Biochemist: Which surface of the target, a bacterial 8-oxo-dGTP diphosphatase, does this nanobody cover?

Target: MPITVTAAVIIDENKRLFLAKRKKNDTLGGFWEFPGGKLEPGEKPDKCLEREIKEELDFEIRAKAPFNFSYFEYGNKKILLLAYLCEYISGEARALECDDFGFFEKNDIASSKMPIAPADVALLNEIIERGLIK

Starting nanobody: QVQLQESGGGLVQAGGSLRLSCAASGINVSRLDNAWYRQTPGKQRERIAIITVNGTTDYVDSVKGRFTISRDDAKNTMYLQMNSLIPEDTAVYYCNLFFTVKTIEEPFWGRGTQVTVSS

A model of the two together, with the target as the first chain:
């Protein structure tokens, strides 16, 4: 069975995408990614995302609908990354488990100062191709 | 079964150049993120250069413009070209192949090679 991890696609009223910067000392430190994390035993993906965003960033979201997925195989590990469209509900984000965060436009994300975690590139490209952010 | 074999380290005068190589077997460099780390005694290992599976490169400020990471997929080998070396570049250099999906990761490390830059 694949290991299941989740990613939150959070887009604000100005059509900007929420991304978080991995801590300097983590693998891929300094790279930007969708916030999220690994499912706990018995946990549904929507609850996982709400829990992970609260833990990492201290704000409230609601996972609305599946968006897309990516599948990876590395050695004997099989990984399913489930992305959900999420609504911002309340709170102000704080960098509890990341080095930075924000809402970004396409031009911000294309900057050489904002390298994107490779596992998230296909999802980001889908978001851009579908015109979901400006 | 994965093996990383480093070469090209050694002693060099300040201002000189070295090219480090990391030959991989049991895994394809083209399917993974490739990085070089370095470590001085008493400090944590630092990633100094990366080339991702998608071709994105990134460098720490202290080596930008002097070091270049690359890979040769046909030879299954990654490289670090190190120019304009200074004594502060003295360290053990490690090649690293890895993947990361959120908190899921599997790194493969070389044994390290000493680079010593004398003034």
């Amino acid at each position: 069975m694949p290991i299941t991890v989740t990613a939150a696609v959070i887009i604000d009223e100005n059509k900007r995408l929420f991304l978080a910067k991995r801590k300097k000392n983590d693998t891929l430190g300094g790279f930007w990614e969708f916030p999220g994390g690994k499912l706990e035993p018995g946990e549904k993906p929507d609850k996982c995302l709400e829990r992970e965003i609260k833990e990492e960033l201290d704000f409230e979201i609601r996972a609305k609908a599946p968006f897309n997925f990516s599948y990876f195989e590395y050695g004997n590990k099989k990984i399913l990354l489930l992305a959900y469209l999420c609504e911002y509900i309340s709170g102000e984000a704080r960098a509890l488990e990341c080095d930075d965060f924000g809402f970004f436009e396409k031009n911000d994300i294309a900057s050489s100062k904002m390298p994107i975690a490779p596992a998230d590139v296909a999802l980001l490209n889908e978001i851009i191709e579908r015109g979901l952010i400006k | 079964q994965v093996q990383l074999q480093e070469s090209g380290g050694g002693l060099v005068q300040a201002g000189g150049s070295l090219r480090l190589s990391c030959a991989a077997s049991g895994i394809n460099v083209s399917r993974l993120d490739n990085a070089w780390y370095r470590q001085t005694p008493g400090k944590q290992r630092e990633r100094i250069a990366i080339i991702t599976v998608n071709g994105t490169t990134d460098y720490v400020d202290s080596v930008k413009g002097r070091f270049t990471i690359s890979r040769d997929d046909a030879k299954n080998t990654m490289y670090l070209q190190m120019n304009s070396l200074i004594p502060e570049d003295t360290a053990v250099y490690y090649c690293n192949l890895f993947f990361t999906v959120k908190t899921i990761e599997e790194p493969f490390w070389g044994r390290g090679t000493q680079v010593t830059v004398s003034s």

Structural biologist: It covers a pocket and its rim. CDR3 reaches in toward target V5, L81 and D120, CDR2 lies against target F31 and P118, and CDR1 meets target Y74. Numbering is sequential along each chain, not by an antibody scheme. All structures and binding outcomes here are computer predictions, not measurements.

Biochemist: Each trial mutates the baseline, our best binder so far. First comes I to L at position 50, in CDR2. Stronger binder, weaker binder, or no change?

Structural biologist: A weaker binder, by prediction. Both side chains touch target F31, but binder F99 leaves target K77 and I79 for F72 and A119. The different branching may unsettle CDR3.

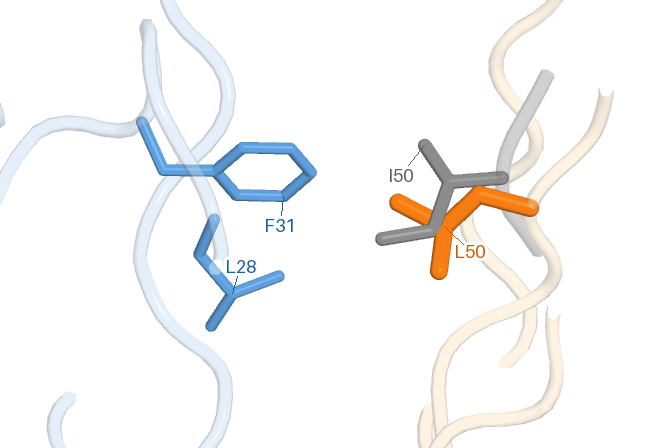
I to L at position 50, with the old side chain gray, the new one orange, and target L28 and F31 blue. These views use one predicted model apiece and draw its polar contacts as dashes; the text follows the consensus of the predictions, so the two can differ.

Biochemist: Pick the word for F to W at position 99, in CDR3: stronger or weaker?

Structural biologist: Stronger in the model, so W99 joins the baseline. It lies against the same target residues, Y74, K77 and I79, and its larger ring probably covers them more fully.

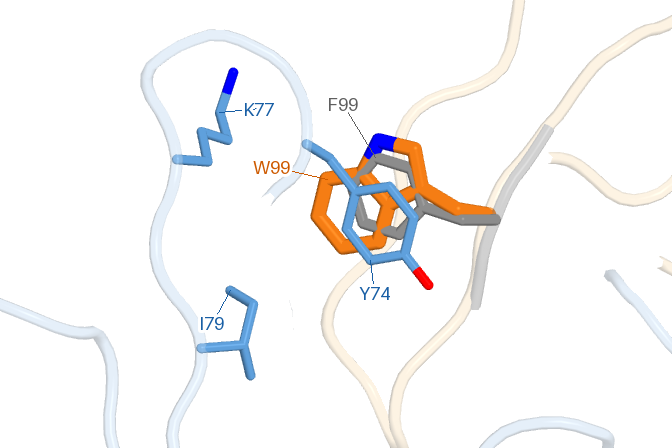
F to W at position 99, with target Y74, K77 and I79.

Biochemist: Were CDR3 to carry F to Y at position 98 and V to L at position 101, how would the binder fare?

Structural biologist: It is predicted to fare far worse than the baseline. Y98 still rests on target T27 and L28, while L101 trades target I79 for V5. The added hydroxyl or the longer aliphatic chain may fit poorly, but I cannot separate them.

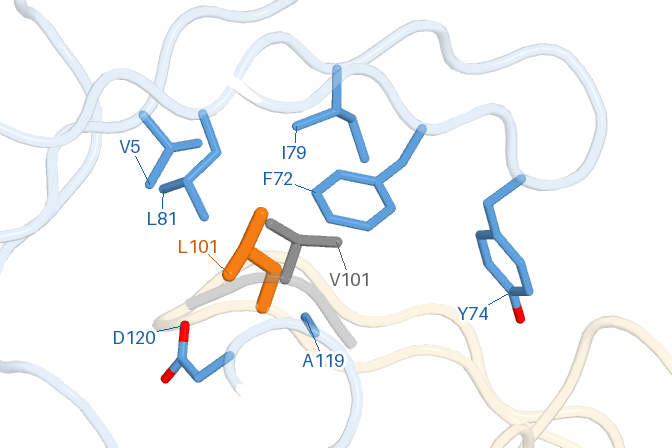
V to L at position 101, with target V5, F72, I79, L81 and A119.

Biochemist: Do L to W at position 32, in CDR1, and T to W at position 103, in CDR3, weaken or strengthen the grip?

Structural biologist: They greatly weaken the predicted grip. Position 32 leaves target Y74 for G75 and N76. Position 103, which only grazes target K38 as threonine, now hydrogen bonds to E56 and touches E97. These gains apparently cannot offset the cost of housing two bulky rings.

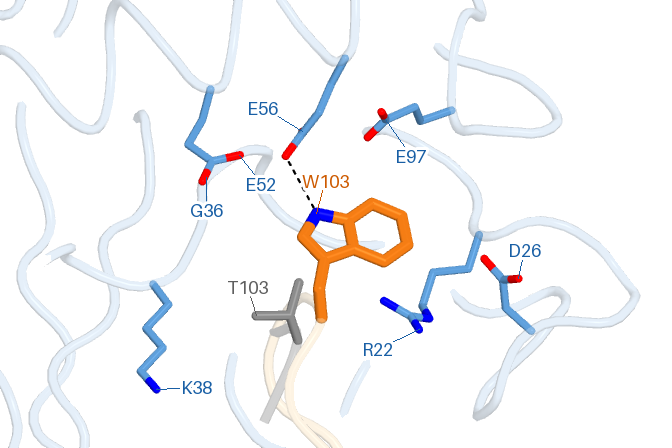
T to W at position 103, with target K38, E56 and E97.

Biochemist: With D to V at position 58, in CDR2, and T to D at position 100, in CDR3, is the binder stronger or weaker than the baseline?

Structural biologist: Stronger, as computed, and both mutations carry forward. D58 has no lasting contact, whereas V58 meets target F31 and P115, a nonpolar patch that suits valine. D100 keeps threonine's contact with target L28 and adds a salt bridge to the positively charged R22. Either mutation, or both, could explain the gain.

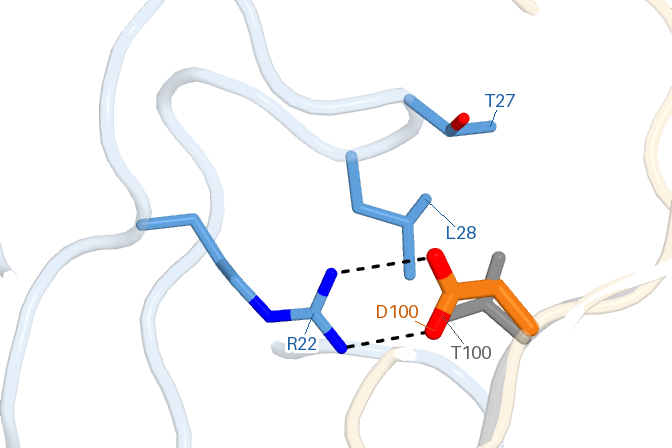
T to D at position 100, with target R22, T27 and L28.

Biochemist: Does L to V at position 32 hurt binding?

Structural biologist: No, predicted binding is essentially unchanged. Valine still reaches target Y74, so a smaller aliphatic group seems sufficient. The baseline keeps L32.

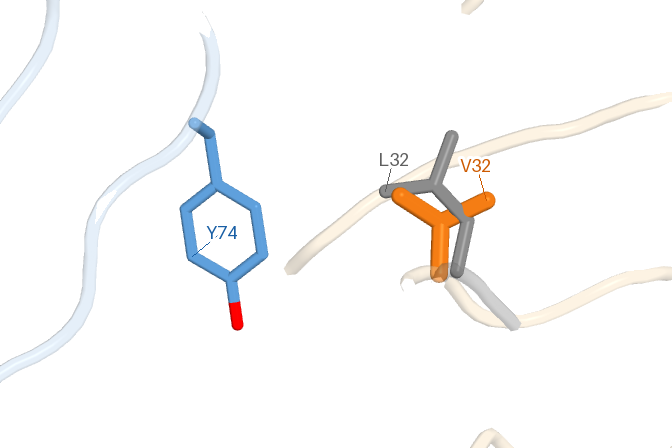
L to V at position 32, with target Y74.

Biochemist: How would you class I to T at position 50 with F to W at position 98: stronger, weaker, or no change?

Structural biologist: Much weaker, in the prediction. T50 loses isoleucine's contact with target F31, while W98 stays on target T27 and L28. A small polar residue probably leaves F31 less covered, though the larger ring may also contribute.

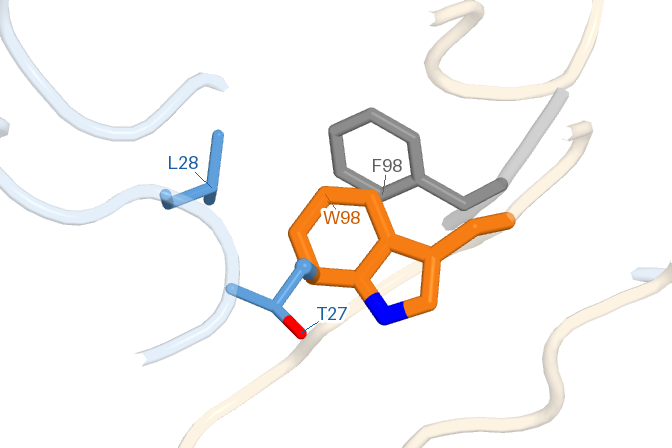
F to W at position 98, with target T27 and L28.

Biochemist: Which word fits R to S at position 31, in CDR1, with I to N at position 50: stronger or weaker?

Structural biologist: Weaker, by a wide computed margin. In the baseline, R31 only brushes target Y74, and I50 sits on target F31. The variant cannot be placed reliably, so its contacts are unknown. Losing hydrophobic packing at position 50 is a plausible but unproven cause.

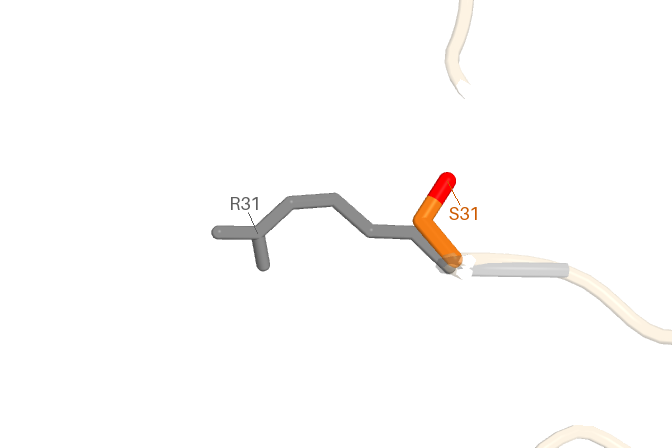
R to S at position 31, with the variant laid onto the baseline's pose and no target residue near enough to draw.

Biochemist: How would a binder carrying K to Q at position 102, in CDR3, fare against the baseline?

Structural biologist: Far worse, the model suggests. K102 lies along target V5, A7 and L81, forms salt bridges with E33 and D120, and hydrogen bonds to the F34 backbone. Q102 merely skims target K38, and the binder shifts. The shorter, neutral amide seems unable to anchor in this acidic pocket.

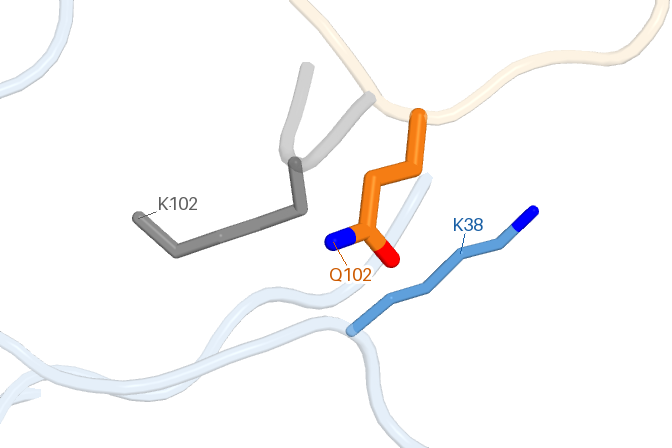
K to Q at position 102, with target K38 and the old binder laid onto the new pose.

Biochemist: Does D to N at position 33, in CDR1, loosen or tighten the hold?

Structural biologist: It sharply loosens the modelled hold. D33 touches target P118, whereas N33 hydrogen bonds to target Y74. CDR1 gains contacts with target G75, while binder D100 loses its salt bridge to R22. Removing the charge appears to rearrange the loops, even though size hardly changes.

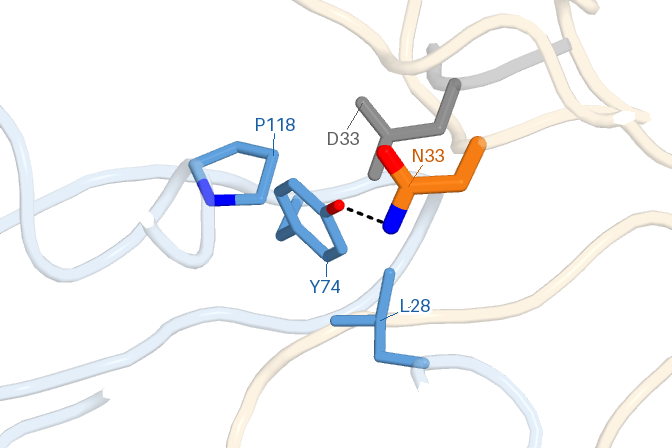
D to N at position 33, with target L28, Y74 and P118.

Biochemist: Is the variant with N to F at position 54, in CDR2, stronger or weaker than the baseline?

Structural biologist: Far weaker, by prediction. F54 keeps asparagine's contact with target V121 and adds P118, so the contacts do not explain the drop.

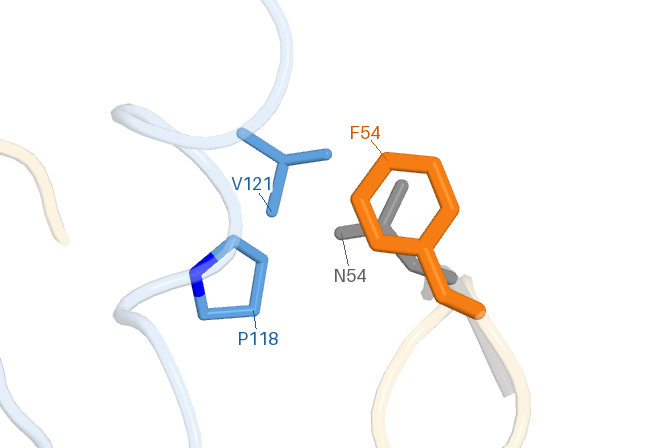
N to F at position 54, with target P118 and V121.

Biochemist: Does K to H at position 102 hurt binding?

Structural biologist: No, computed binding is about the same, and K102 stays. Histidine lacks lysine's salt bridges, but it touches target F34 and L81 and hydrogen bonds to D120. Given the glutamine result, occupying the pocket and engaging D120 may matter more than a full positive charge.

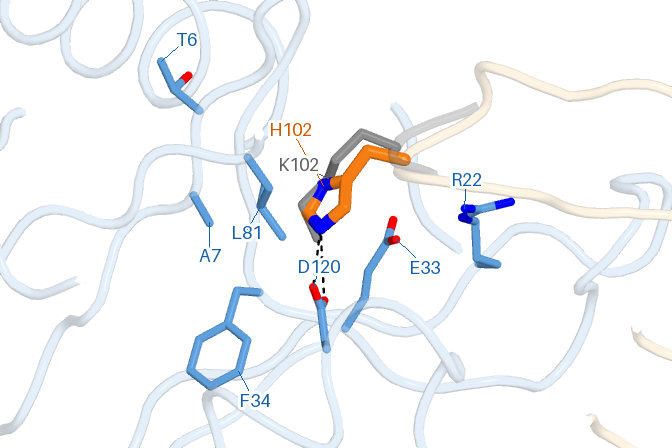
K to H at position 102, with target E33, F34, L81 and D120.

Biochemist: Take N to L at position 28, in CDR1, with T to G at position 103. Stronger, weaker, or no change?

Structural biologist: No real change is predicted, so the baseline stands. Binder position 28 makes no stable contact either way, and position 103 only grazes target R22 before and after. Neither side chain seems to contribute much.

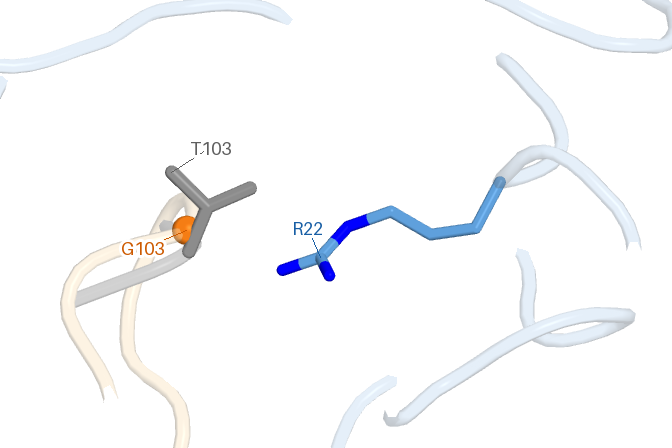
T to G at position 103, with target R22.

Biochemist: Suppose the binder carries T to F at position 52, in CDR2, and E to Y at position 106, in CDR3. How does it fare?

Structural biologist: It is expected to do far worse than the baseline. F52 adds target L28 to threonine's contacts with F31 and P118, but binder V58 loses target P115. Y106 still touches target K77, without glutamate's salt bridge. Crowding in CDR2, the lost charge pair, or both could be responsible.

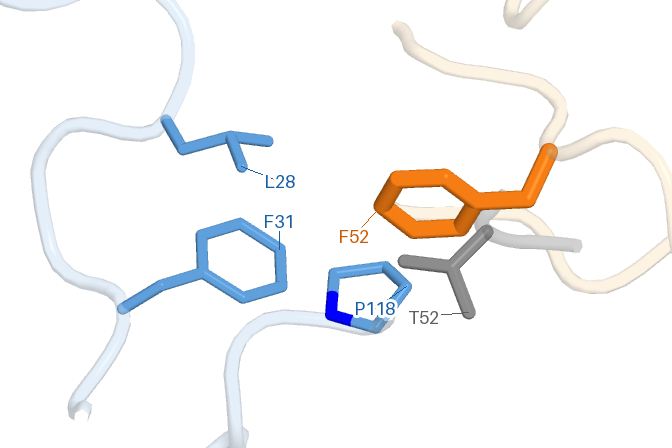
T to F at position 52, with target L28, F31 and P118.

Biochemist: Do D to R at position 33 and I to L at position 104, in CDR3, weaken or strengthen the grip?

Structural biologist: They weaken it severely in the model. Baseline D33 touches target P118, and I104 rests on target I3 and K38. No trustworthy arrangement emerges for the variant. The earlier asparagine result makes the charge reversal suspect, but leucine is not tested alone.

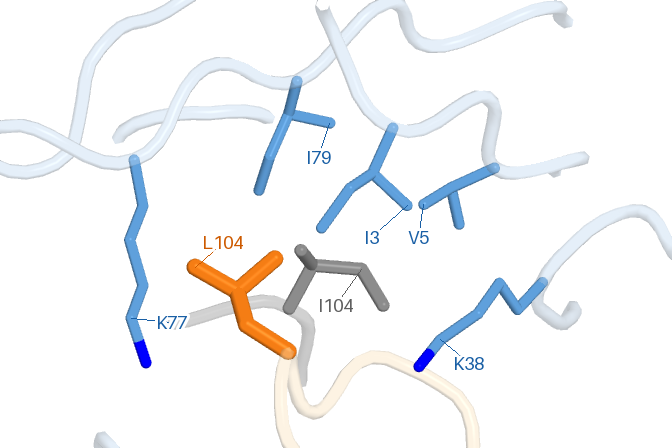
I to L at position 104, with target I3, V5, K38, K77 and I79.

Biochemist: Which design is best overall?

Structural biologist: The one combining F to W at position 99, D to V at position 58 and T to D at position 100. It is predicted to bind far better than the start, with a confidently modelled interface.

Final nanobody: QVQLQESGGGLVQAGGSLRLSCAASGINVSRLDNAWYRQTPGKQRERIAIITVNGTTVYVDSVKGRFTISRDDAKNTMYLQMNSLIPEDTAVYYCNLFWDVKTIEEPFWGRGTQVTVSS

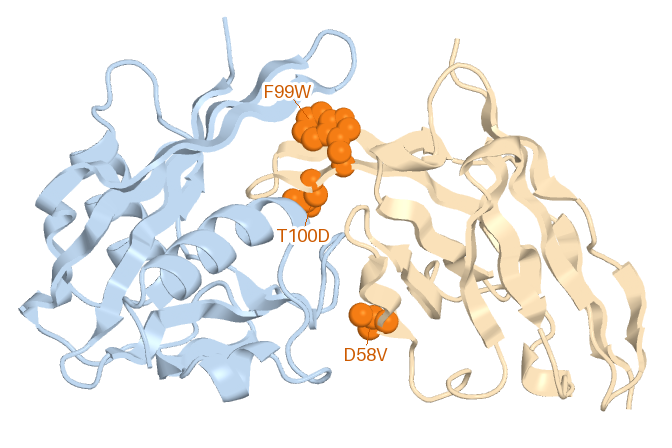
The final complex, with the target pale blue, the binder pale orange, and the side chains that differ from the start as orange spheres.

Biochemist: What does this target want from a binder?

Structural biologist: The predictions favor a CDR3 anchored by lysine or histidine at position 102, engaging target D120. Around that anchor they favor tryptophan at 99 against target Y74, K77 and I79. They also favor acidic residues at 100 and 106, facing target R22 and K77, and valine at 58 on target F31 and P115, though that evidence comes from paired mutations. Isoleucine at 50 suits target F31, leucine or valine at 32 suits target Y74, and aspartate is best kept at 33.

They disfavor glutamine at 102, asparagine at 33, phenylalanine at 54 and even leucine at 50. Pairs that enlarge residues at 32, 52, 98, 101 or 103 also fare badly. Overall, the predictions favor matching the shape and charge of each patch over adding bulk to gain contacts.